Antibody Fv Variants against an Acyl Carrier Protein from Trichuris

Target, acyl carrier protein: MPKAGRVFFGHKPPYTMKTVRDRVLLVLQLYDKINPDKLTLSSHFTNDLGLDSLDQVEVIMAMEEEFGFEIPPADGELLMTPGDIVKYVCRKEDVYE
Starting antibody Fv, heavy chain (H:) and light chain (L:), each numbered sequentially: VH: DVQLQESGPSLVKPSQTLSLTCSVTGDSIGRNFWSWIRKFPGNRLEYMGYVSSSGSAVYNPSLKSRISITRDTSKNQYYLDLNSVTTEDTATYYCANVFLQYWGQGTLVTVSA VL: DIVLTQSPATLSVTPGNSVSLSCRASQSVEEFLHWYQQKSHESPRLLIKFADELDSGIPSRFSGSGSGTDFTLSINSVETEDFGMYFCQQARNRVFTFGGGTKLEIK

The two are predicted to dock like this:
């Protein structure tokens, strides 16, 4: 059963690549373990942002909450950068650039 | 719909702690990020900080260790405590979600002897 | 801290004319800049998010542009209900900061 999501900007908007990217980055920079100055679409969660495996689970859960769908653990393990999350969410939301 | 309402004293004496409550309806505070903002006389806005969905808080460094933002998920409320206030802390205080889309009505707090 | 400088401080305009309000950041905030309107005795109202995205219910006469350090809020054909204060806010760093505001007043 899909997890009920929480959209920070009210009701779920019509997504574009830009709006998905902006929301992913904004959600991530609110975490106190993430240095906003190091946060880019290509920043590696482990190598560049210093997250451990539990932190990465929490990041994936935050994305599920924001976008309102579940990310299977097997898929989540492959999402190592914010850009990976953006691509995944765009695919799930049928966003074409 | 999400609604926020500030409550607390309108007058606080210097050196005391300013304590405010934000009551949230229409959403659970445990699943979101919630902030405090204040507006000084002269229309200057200051973002004071926020409490995360995990219960940890991030504060504006200008408030140093004087500020505490906490929550009680069972009451669906979050709180501002600002210690050692001076007349420079006189402002209208707002609660809001972290992205400032939903705002309370604001409450004027005057710090005066 | 990221400092946001808004100009002009006050802008007098006759309804029906168009205006542009400026916000300049002390360092790049990319597209993470939001605009708010605050009328007397009201709470701030979100207008524009992420530099150029209108919030739900905001009239199309409002538009935003810019990225990096230079941002503009434009109001096409100002209406009497548009008078009040306008603030920009950066969301690039989690200790968000506001500009000093521009007062839009009737000429």
């Amino acid at each position: 059963m899909p997890k009920a999501g929480r959209v920070f900007f009210g009701h779920k908007p019509p997504y574009t690549m830009k709006t998905v990217r902006d929301r992913v980055l904004l959600v991530l920079q609110l975490y106190d373990k993430i240095n906003p100055d190091k946060l880019t679409l290509s920043s590696h969660f482990t190598n560049d942002l210093g997250l451990d495996s539990l932190d990465q689970v929490e990041v994936i859960m935050a994305m599920e909450e924001e976008f309102g769908f579940e990310i299977p653990p097997a898929d989540g393990e492959l999402l190592m950068t914010p850009g990976d999350i953006v691509k995944y969410v765009c695919r799930k939301e049928d966003v074409y650039e | 719909d999400v609604q926020l309402q500030e409550s607390g004293p309108s007058l606080v004496k210097p050196s005391q702690t300013l304590s405010l409550t934000c009551s949230v309806t229409g959403d659970s505070i445990g699943r979101n990020f919630w902030s405090w903002i204040r507006k000084f006389p002269g229309n200057r806005l200051e973002y004071m900080g926020y409490v995360s969905s995990s219960g940890s808080a991030v504060y504006n460094p200008s408030l140093k260790s004087r500020i505490s933002i906490t929550r009680d998920t069972s009451k669906n409320q979050y709180y501002l405590d600002l210690n050692s206030v001076t007349t420079e802390d006189t402002a209208t205080y707002y609660c809001a979600n972290v992205f400032l889309q939903y705002w309370g009505q604001g409450t004027l707090v005057t710090v005066s002897a | 801290d990221i400092v946001l400088t808004q100009s002009p401080a006050t802008l007098s305009v006759t309804p029906g004319n168009s205006v542009s309000l400026s916000c300049r950041a002390s360092q790049s905030v990319e597209e993470f800049l939001h605009w708010y309107q605050q009328k007397s005795h009201e709470s701030p109202r979100l207008l524009i998010k992420f530099a150029d995205e209108l919030d739900s219910g905001i009239p199309s006469r409002f538009s935003g542009s810019g990225s990096g350090t230079d941002f503009t809020l434009s109001i096409n054909s100002v209406e009497t209900e548009d008078f009040g204060m306008y603030f920009c806010q950066q969301a690039r760093n989690r200790v968000f900061t506001f500009g000093g505001g521009t007062k839009l007043e009737i000429k």

All structures and outcomes below are computed from models, not measured by experiment.

1. The first mutation is L:Asp52→Arg, in CDR-L2. In the starting design, L:Asp52 forms a salt bridge with target Lys18, on a helix. The mutation is expected to hurt binding, and the starting sequence remains the working design. The model no longer places the complex reliably, so no new contacts can be read. The likely problem is charge: arginine would set a positive group against a positive lysine.

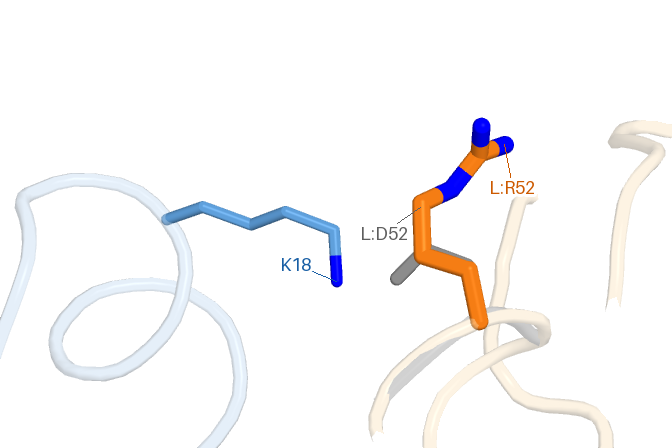
L:Asp52→Arg near target Lys18, with the old side chain in gray, the new one in orange and target residues in blue, the variant being laid onto the earlier design's pose. In every panel, a dashed line is a polar contact in that particular model; the description keeps to bonds found in a majority of the models.

2. Two heavy-chain mutations come together: H:Ser53→Leu in CDR-H2 and H:Phe99→Leu in CDR-H3. H:Ser53 has no steady contact with the target, while H:Phe99 lies against target Phe8, Phe9, Leu26 and Leu30. The pair is predicted to boost binding by a large margin, and both leucines enter the working design. The antibody shifts on the target. H:Leu53 now meets Tyr31, Glu58 and Ala62, H:Leu99 keeps only Leu26, and H:Arg31 gains a salt bridge with Glu65. In exchange, H:Gln101 loses its contacts with Phe9. An oily side chain at H:53 plausibly suits Ala62 and the ring of Tyr31, but the step cannot divide the credit between the two mutations.

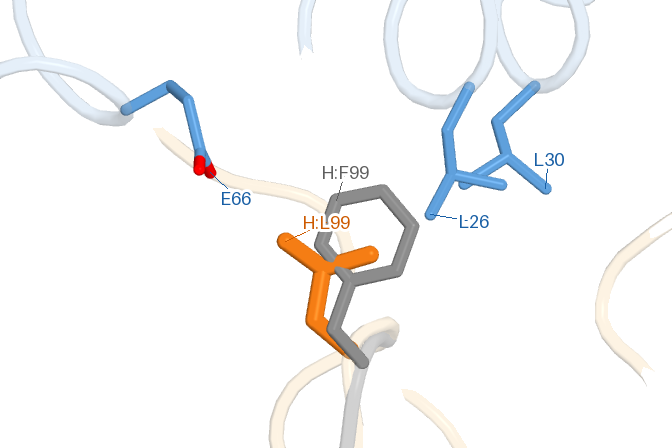
H:Phe99→Leu near target Leu26, Leu30 and Glu66, with the old binder laid onto the new pose.

3. H:Ser52→Asn changes a CDR-H2 residue that, in the working design, hydrogen-bonds to both the side chain and the backbone of target Asp32, in a loop. By the score, the asparagine variant is inferior, and serine stays. H:Asn52 makes no steady contact with the target, the pose moves again, and H:Arg31 and H:Leu53 lose their contacts with Met61 and Tyr31. Asparagine is polar too, so polarity alone does not secure this spot; its larger side chain may simply fit less well.

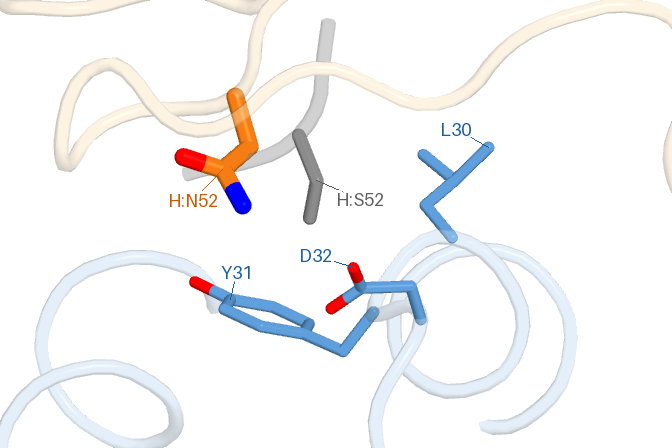
H:Ser52→Asn near target Leu30, Tyr31 and Asp32.

4. H:Ser56→Asp lies farther along CDR-H2, where the serine only grazes target Asp32. This mutation is predicted to diminish binding and is not kept. The new aspartate sits close to Asp32 without a positive partner of its own. Repulsion between the two negative charges is the probable cause.

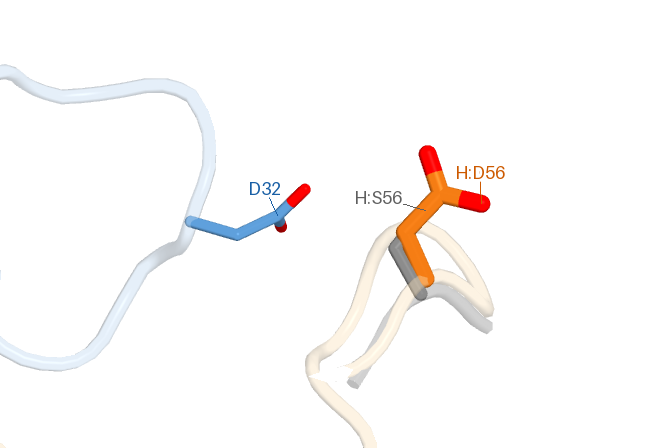
H:Ser56→Asp near target Asp32.

5. L:Glu31→Ser, in CDR-L1, replaces an acid that forms a salt bridge with target Arg21 and touches Lys18 and Asp22, all on one helix. The outcome is a plain predicted loss, so glutamate remains in the working design. L:Ser31 does form a hydrogen bond with Asp22, and it removes a negative charge from that residue's neighborhood. Neither change seems to make up for the missing partner to Arg21, which is the likeliest reason for the decline.

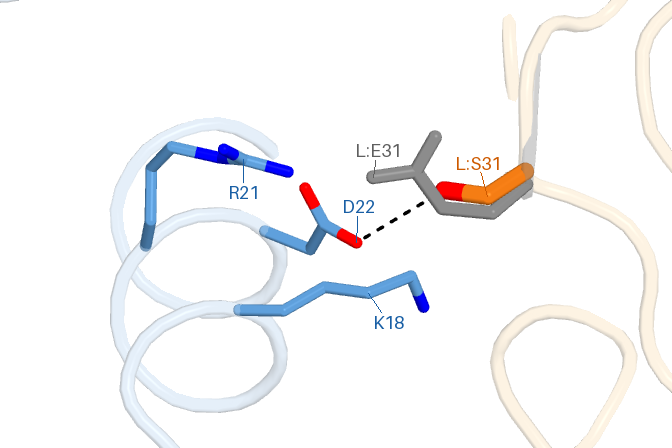
L:Glu31→Ser near target Lys18, Arg21 and Asp22.

6. L:Phe32→Val in CDR-L1 is paired with L:Asn93→Ser in CDR-L3. The phenylalanine lies against target Asp22, and the asparagine has only marginal contact with Gln29. Together they are expected to hurt, and neither is carried forward. L:Val32 has no steady contact with the target, L:Ser93 remains marginal, and the neighboring L:Glu31 loses its salt bridge with Arg21. Valine is smaller than phenylalanine and may leave this part of the light chain poorly supported, though the pairing leaves that unproved.

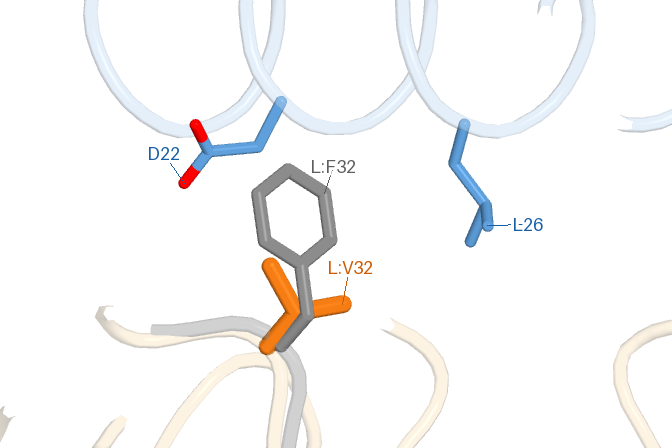
L:Phe32→Val near target Asp22 and Leu26.

7. H:Arg31→Val removes a long, positive side chain from CDR-H1. In the working design, H:Arg31 touches target Met61 and Glu65 and forms a salt bridge with the glutamate. Valine is inferior by the score, and arginine is retained. H:Val31 still meets Met61, but its contact with Glu65 is gone. The lost charge pairing is the natural suspect, since the hydrophobic contact survives.

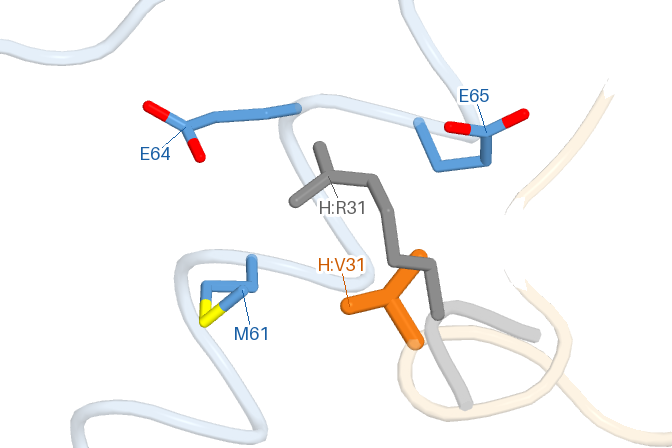
H:Arg31→Val near target Met61, Glu64 and Glu65.

8. H:Ser52→Lys returns to the CDR-H2 position that hydrogen-bonds to target Asp32, this time with a positive side chain. Predicted binding is essentially unchanged, and serine stays in the working design. H:Lys52 forms a salt bridge with Asp32, and H:Phe33 gains contacts with Phe8 and Ala62. The pose shifts, however, and H:Arg31 and H:Leu53 lose their contacts with Met61 and Tyr31. A favorable charge pair appears to be offset by losses elsewhere.

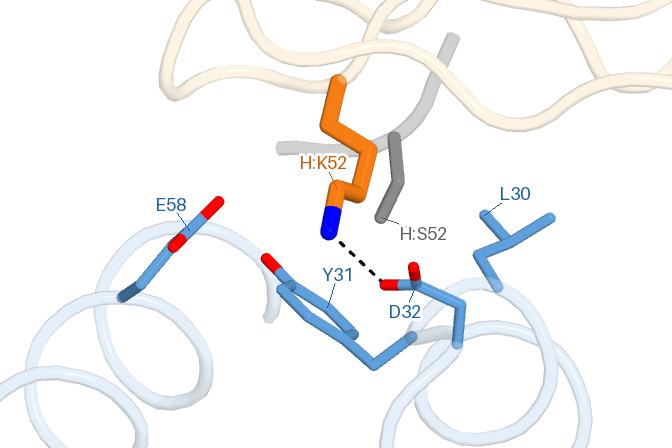
H:Ser52→Lys near target Leu30, Tyr31, Asp32 and Glu58.

9. Two CDR-H2 mutations arrive together, H:Tyr50→Ile and H:Ser54→Arg. H:Tyr50 lies against target Leu30 and hydrogen-bonds to its backbone; H:Ser54 hydrogen-bonds to Asp32. The pair is expected to hurt binding severely, and both original residues stay. The complex is not modelled reliably enough to show any replacement contacts. Isoleucine has no polar group with which to replace tyrosine's hydrogen bond, which may matter here, but the share due to arginine is unknown.

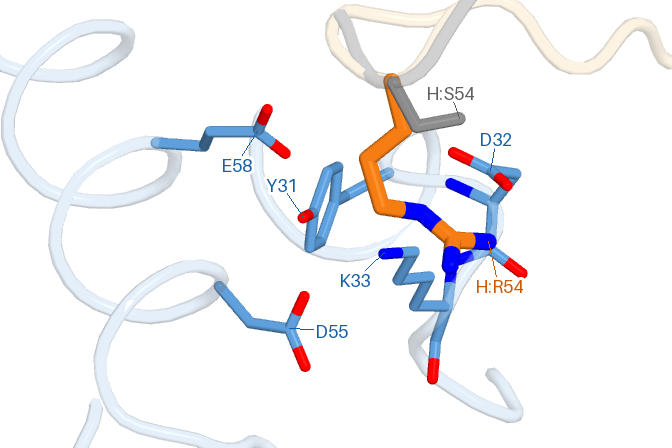
H:Ser54→Arg near target Tyr31, Asp32, Lys33, Asp55 and Glu58, with the variant laid onto the earlier design's pose.

10. H:Leu53→His in CDR-H2 is combined with L:Phe50→Asp in CDR-L2. H:Leu53 covers target Tyr31, Glu58 and Ala62. L:Phe50 touches Asp22, Arg23 and Leu26, and its backbone hydrogen-bonds to Lys18. By the score this pair is far inferior, and the working design is unchanged. H:His53 hydrogen-bonds to Glu58 and reaches Ala4 and Gly5, but the pose shifts and H:Arg31 loses contact with Met61. L:Asp50 keeps the backbone bond to Lys18 while bringing a negative charge close to Asp22. That repulsion, added to the loss of a hydrophobic ring, is a plausible cause, though the blame cannot be divided.

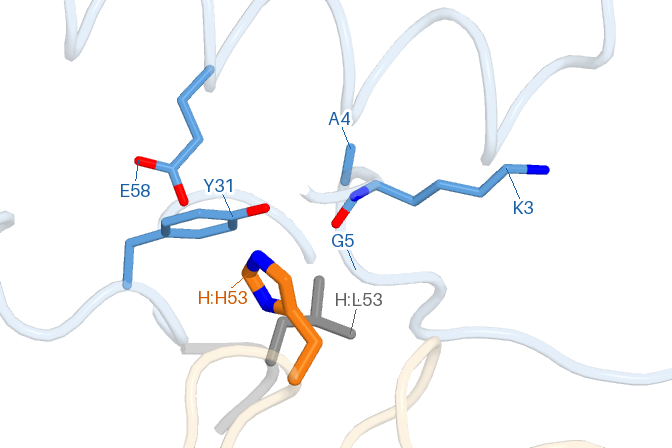
H:Leu53→His near target Lys3, Ala4, Gly5, Tyr31 and Glu58, with the old binder laid onto the new pose.

11. H:Tyr50→Ile is tried again, now with L:Ser56→Gly in CDR-L2. The tyrosine still contacts target Leu30 and hydrogen-bonds to its backbone, whereas L:Ser56 has no steady contact. The combination is predicted to diminish binding greatly, and both mutations are dropped. Once more the model gives no dependable placement. Isoleucine's inability to replace the tyrosine hydrogen bond fits both steps, yet each time a second mutation is present.

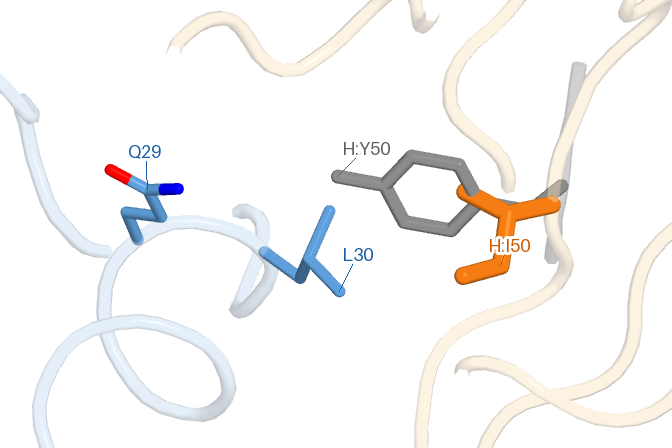
H:Tyr50→Ile near target Gln29 and Leu30.

12. L:Phe96→His changes a CDR-L3 residue that lies against target Leu30. The mutation is expected to hurt, so phenylalanine remains for now. L:His96 makes only slight contact with Leu30, and H:Leu53 loses its contact with Glu58, although H:Phe33 gains one with Val27. Histidine is the more polar ring, probably a poorer match for a leucine.

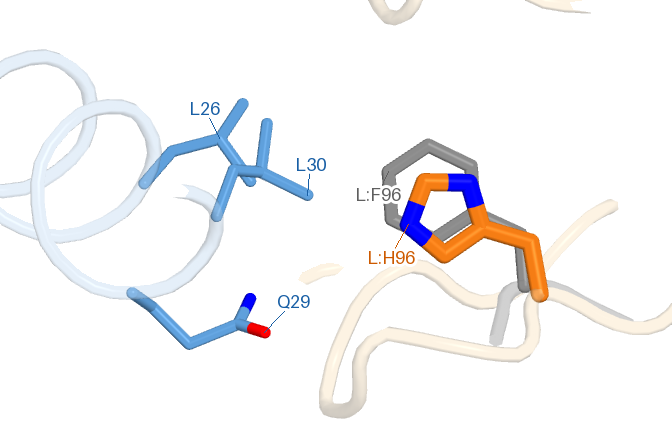
L:Phe96→His near target Leu26, Gln29 and Leu30.

13. L:Glu31→Asp keeps the negative charge in CDR-L1 but shortens the side chain. The glutamate forms a salt bridge with target Arg21 and touches Lys18 and Asp22. Predicted binding is about the same, and the working design keeps glutamate. L:Asp31 forms salt bridges with both Lys18 and Arg21 while remaining near the negative Asp22. Retaining the charge that serine lacked in step 5 likely explains why little is lost.

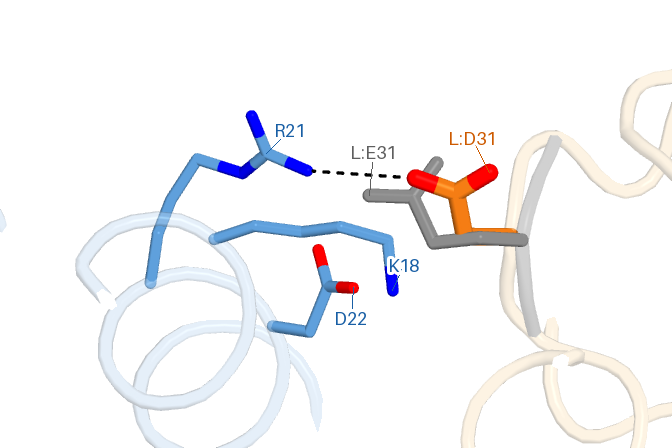
L:Glu31→Asp near target Lys18, Arg21 and Asp22.

14. H:Ser56→Gly in CDR-H2 is paired with L:Arg94→Gly in CDR-L3. The serine has only slight contact with target Asp32. L:Arg94 is far busier: it hydrogen-bonds to the backbones of Gln29, Tyr31 and Ile34 and touches Leu30 and Pro36. The pair is predicted to diminish binding, and neither glycine is kept. H:Gly56 still grazes Asp32, but L:Gly94 has no steady contact. Because glycine has no side chain to replace arginine's hydrogen bonds, L:94 is the likelier source of harm, though not an isolated one.

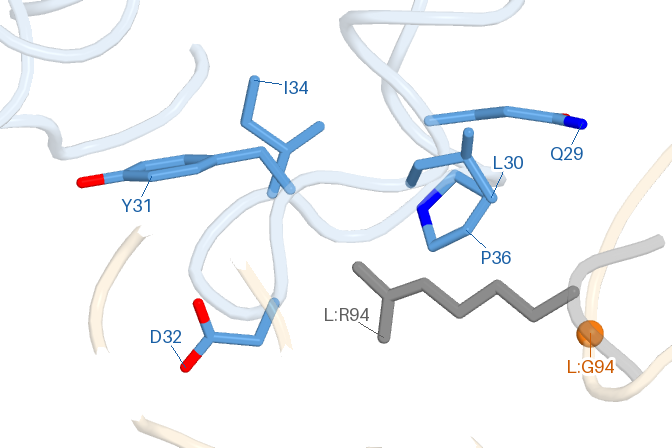
L:Arg94→Gly near target Gln29, Leu30, Tyr31, Asp32, Ile34 and Pro36.

15. H:Ser54→Thr is a small change in CDR-H2, at a residue that hydrogen-bonds to target Asp32. It is predicted to boost binding, and threonine joins the working design. H:Thr54 keeps the hydrogen bond and adds contacts with Tyr31 and Asp32, while the nearby H:Ser52 gives up its bond to the Asp32 backbone. Threonine retains serine's hydroxyl and adds a methyl group, which probably accounts for the fuller contact.

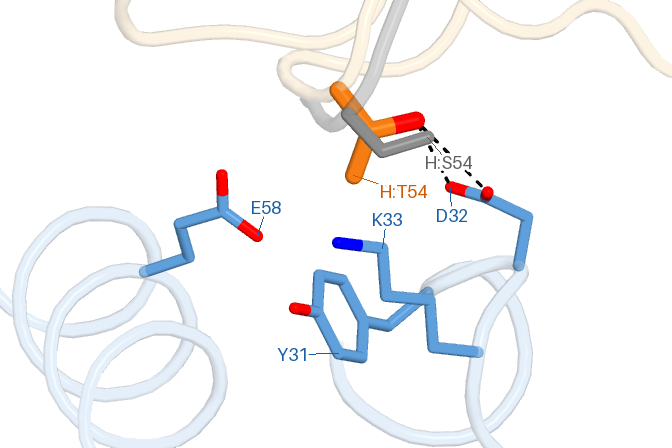
H:Ser54→Thr near target Tyr31, Asp32, Lys33 and Glu58.

16. H:Ser52→Pro in CDR-H2 is joined by L:Arg94→Ser in CDR-L3. H:Ser52 hydrogen-bonds to target Asp32; L:Arg94 hydrogen-bonds to the backbones of Gln29, Tyr31 and Ile34 and touches Leu30 and Pro36. The double mutant is far inferior by the score, and the working design keeps both original residues. No trustworthy pose emerges, so the new contacts are unknown. Proline's side chain cannot hydrogen-bond and serine's is much shorter than arginine's, so either change could contribute.

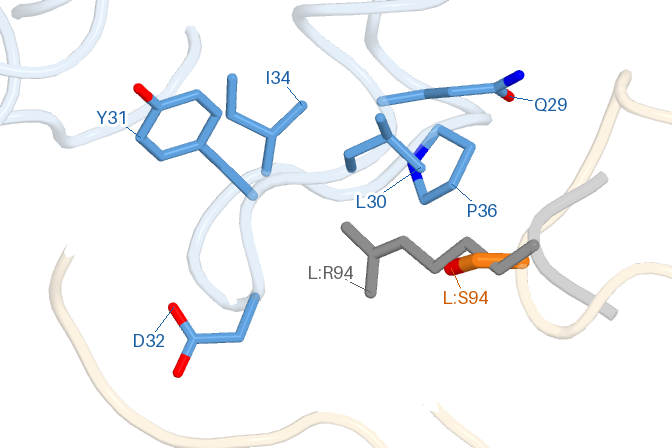
L:Arg94→Ser near target Gln29, Leu30, Tyr31, Asp32, Ile34 and Pro36.

17. H:Leu100→Lys in CDR-H3 comes with L:Phe96→Met in CDR-L3. H:Leu100 has no steady contact with the target, while L:Phe96 lies against Leu30. This pair is expected to help, and both mutations enter the working design. H:Lys100 touches helical Glu66 and hydrogen-bonds to its backbone, and H:Leu99 gains contacts with Val27 and Leu30. L:Met96 only brushes Leu30. A positive lysine suits the acidic patch around Glu66, a likely source of the gain, but methionine's share is not isolated.

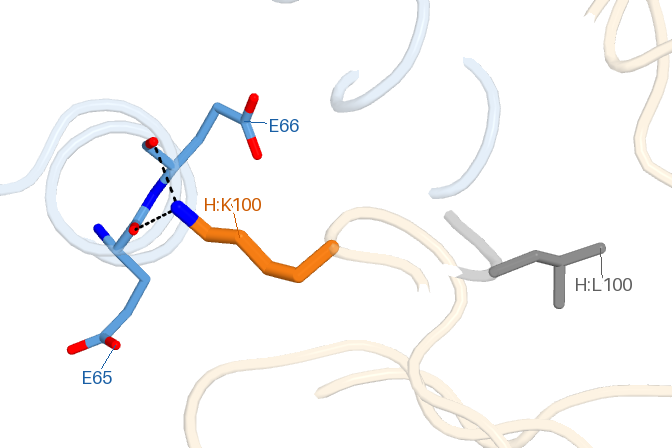
H:Leu100→Lys near target Glu65 and Glu66, with the old binder laid onto the new pose.

18. H:Ser52→Lys reappears, now with L:Ser56→Gly in CDR-L2. H:Ser52 touches and hydrogen-bonds to target Asp32, and L:Ser56 has no steady contact. The pair is predicted to diminish binding greatly, and neither mutation is adopted. H:Lys52 again forms a salt bridge with Asp32 and also meets Tyr31, while L:Gly56 grazes His11. H:Arg31 loses Met61, and H:Leu53 and H:Thr54 lose Tyr31. These contacts do not fully explain so large a drop, especially as the lysine alone was neutral in step 8, in an earlier working design.

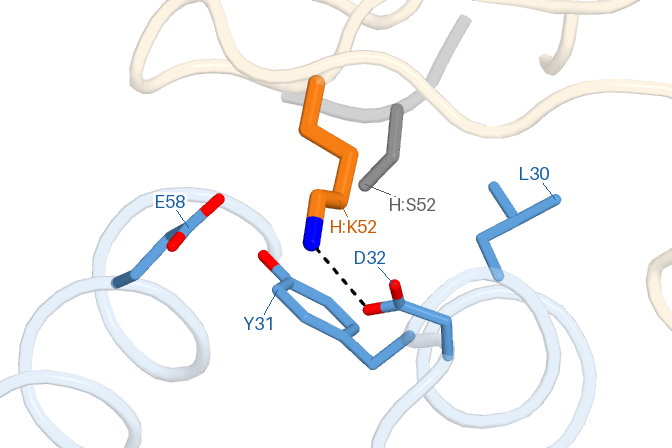
H:Ser52→Lys near target Leu30, Tyr31, Asp32 and Glu58.

The best design overall is therefore the one reached in step 17. It carries H:Ser53→Leu, H:Ser54→Thr, H:Phe99→Leu, H:Leu100→Lys and L:Phe96→Met, and its predicted binding is far better than that of the start.

Final design: VH: DVQLQESGPSLVKPSQTLSLTCSVTGDSIGRNFWSWIRKFPGNRLEYMGYVSLTGSAVYNPSLKSRISITRDTSKNQYYLDLNSVTTEDTATYYCANVLKQYWGQGTLVTVSA VL: DIVLTQSPATLSVTPGNSVSLSCRASQSVEEFLHWYQQKSHESPRLLIKFADELDSGIPSRFSGSGSGTDFTLSINSVETEDFGMYFCQQARNRVMTFGGGTKLEIK

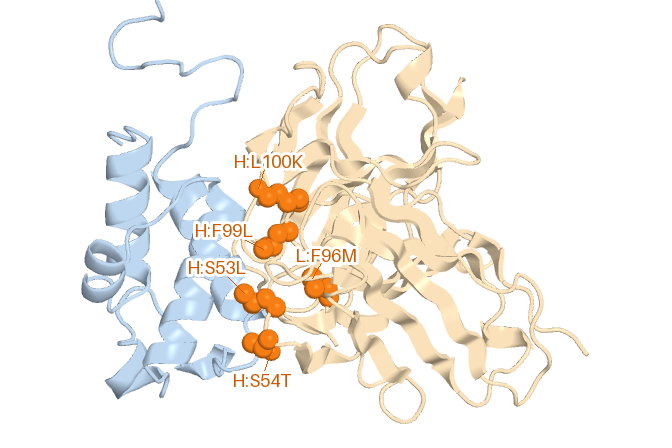
The whole final complex, with the target in pale blue, the binder in pale orange and the side chains that differ from the start as orange spheres.

What this target wants from a binder, as far as the predictions show, is a hydrophobic center flanked by well-matched charges. On the heavy chain, they favor leucine at H:53 against target Tyr31, Glu58 and Ala62, and leucine at H:99 against Leu26, Val27 and Leu30, though these two arrived together. Tyrosine at H:50 appears important for Leu30; both attempts to replace it fared very badly, each alongside another mutation.

Around Asp32, small hydroxyl side chains do well: serine at H:52 and, with the clearest support, threonine at H:54. Lysine at H:52 pairs with Asp32 but brings no predicted gain, and asparagine there is worse. An acid at H:56 is best avoided. Toward the acidic helix, arginine at H:31 serves Glu65, and lysine at H:100 probably serves Glu66.

The light chain faces a more basic stretch. There the predictions favor an acid at L:31 for Arg21, with glutamate and aspartate about equal, and an acid at L:52 for Lys18, where arginine is harmful. Phenylalanine at L:32 and L:50 seems worth keeping, and an acid at L:50 risks repelling Asp22, but those tests were paired. Arginine at L:94 likely matters for its hydrogen bonds to the loop backbone; glycine and serine both accompany losses. At L:96, methionine is tolerated within a successful pair, whereas histidine is not favored.

The broader lesson is to match charge to each patch, keep the center hydrophobic, and judge a new contact by what the rest of the interface gives up for it.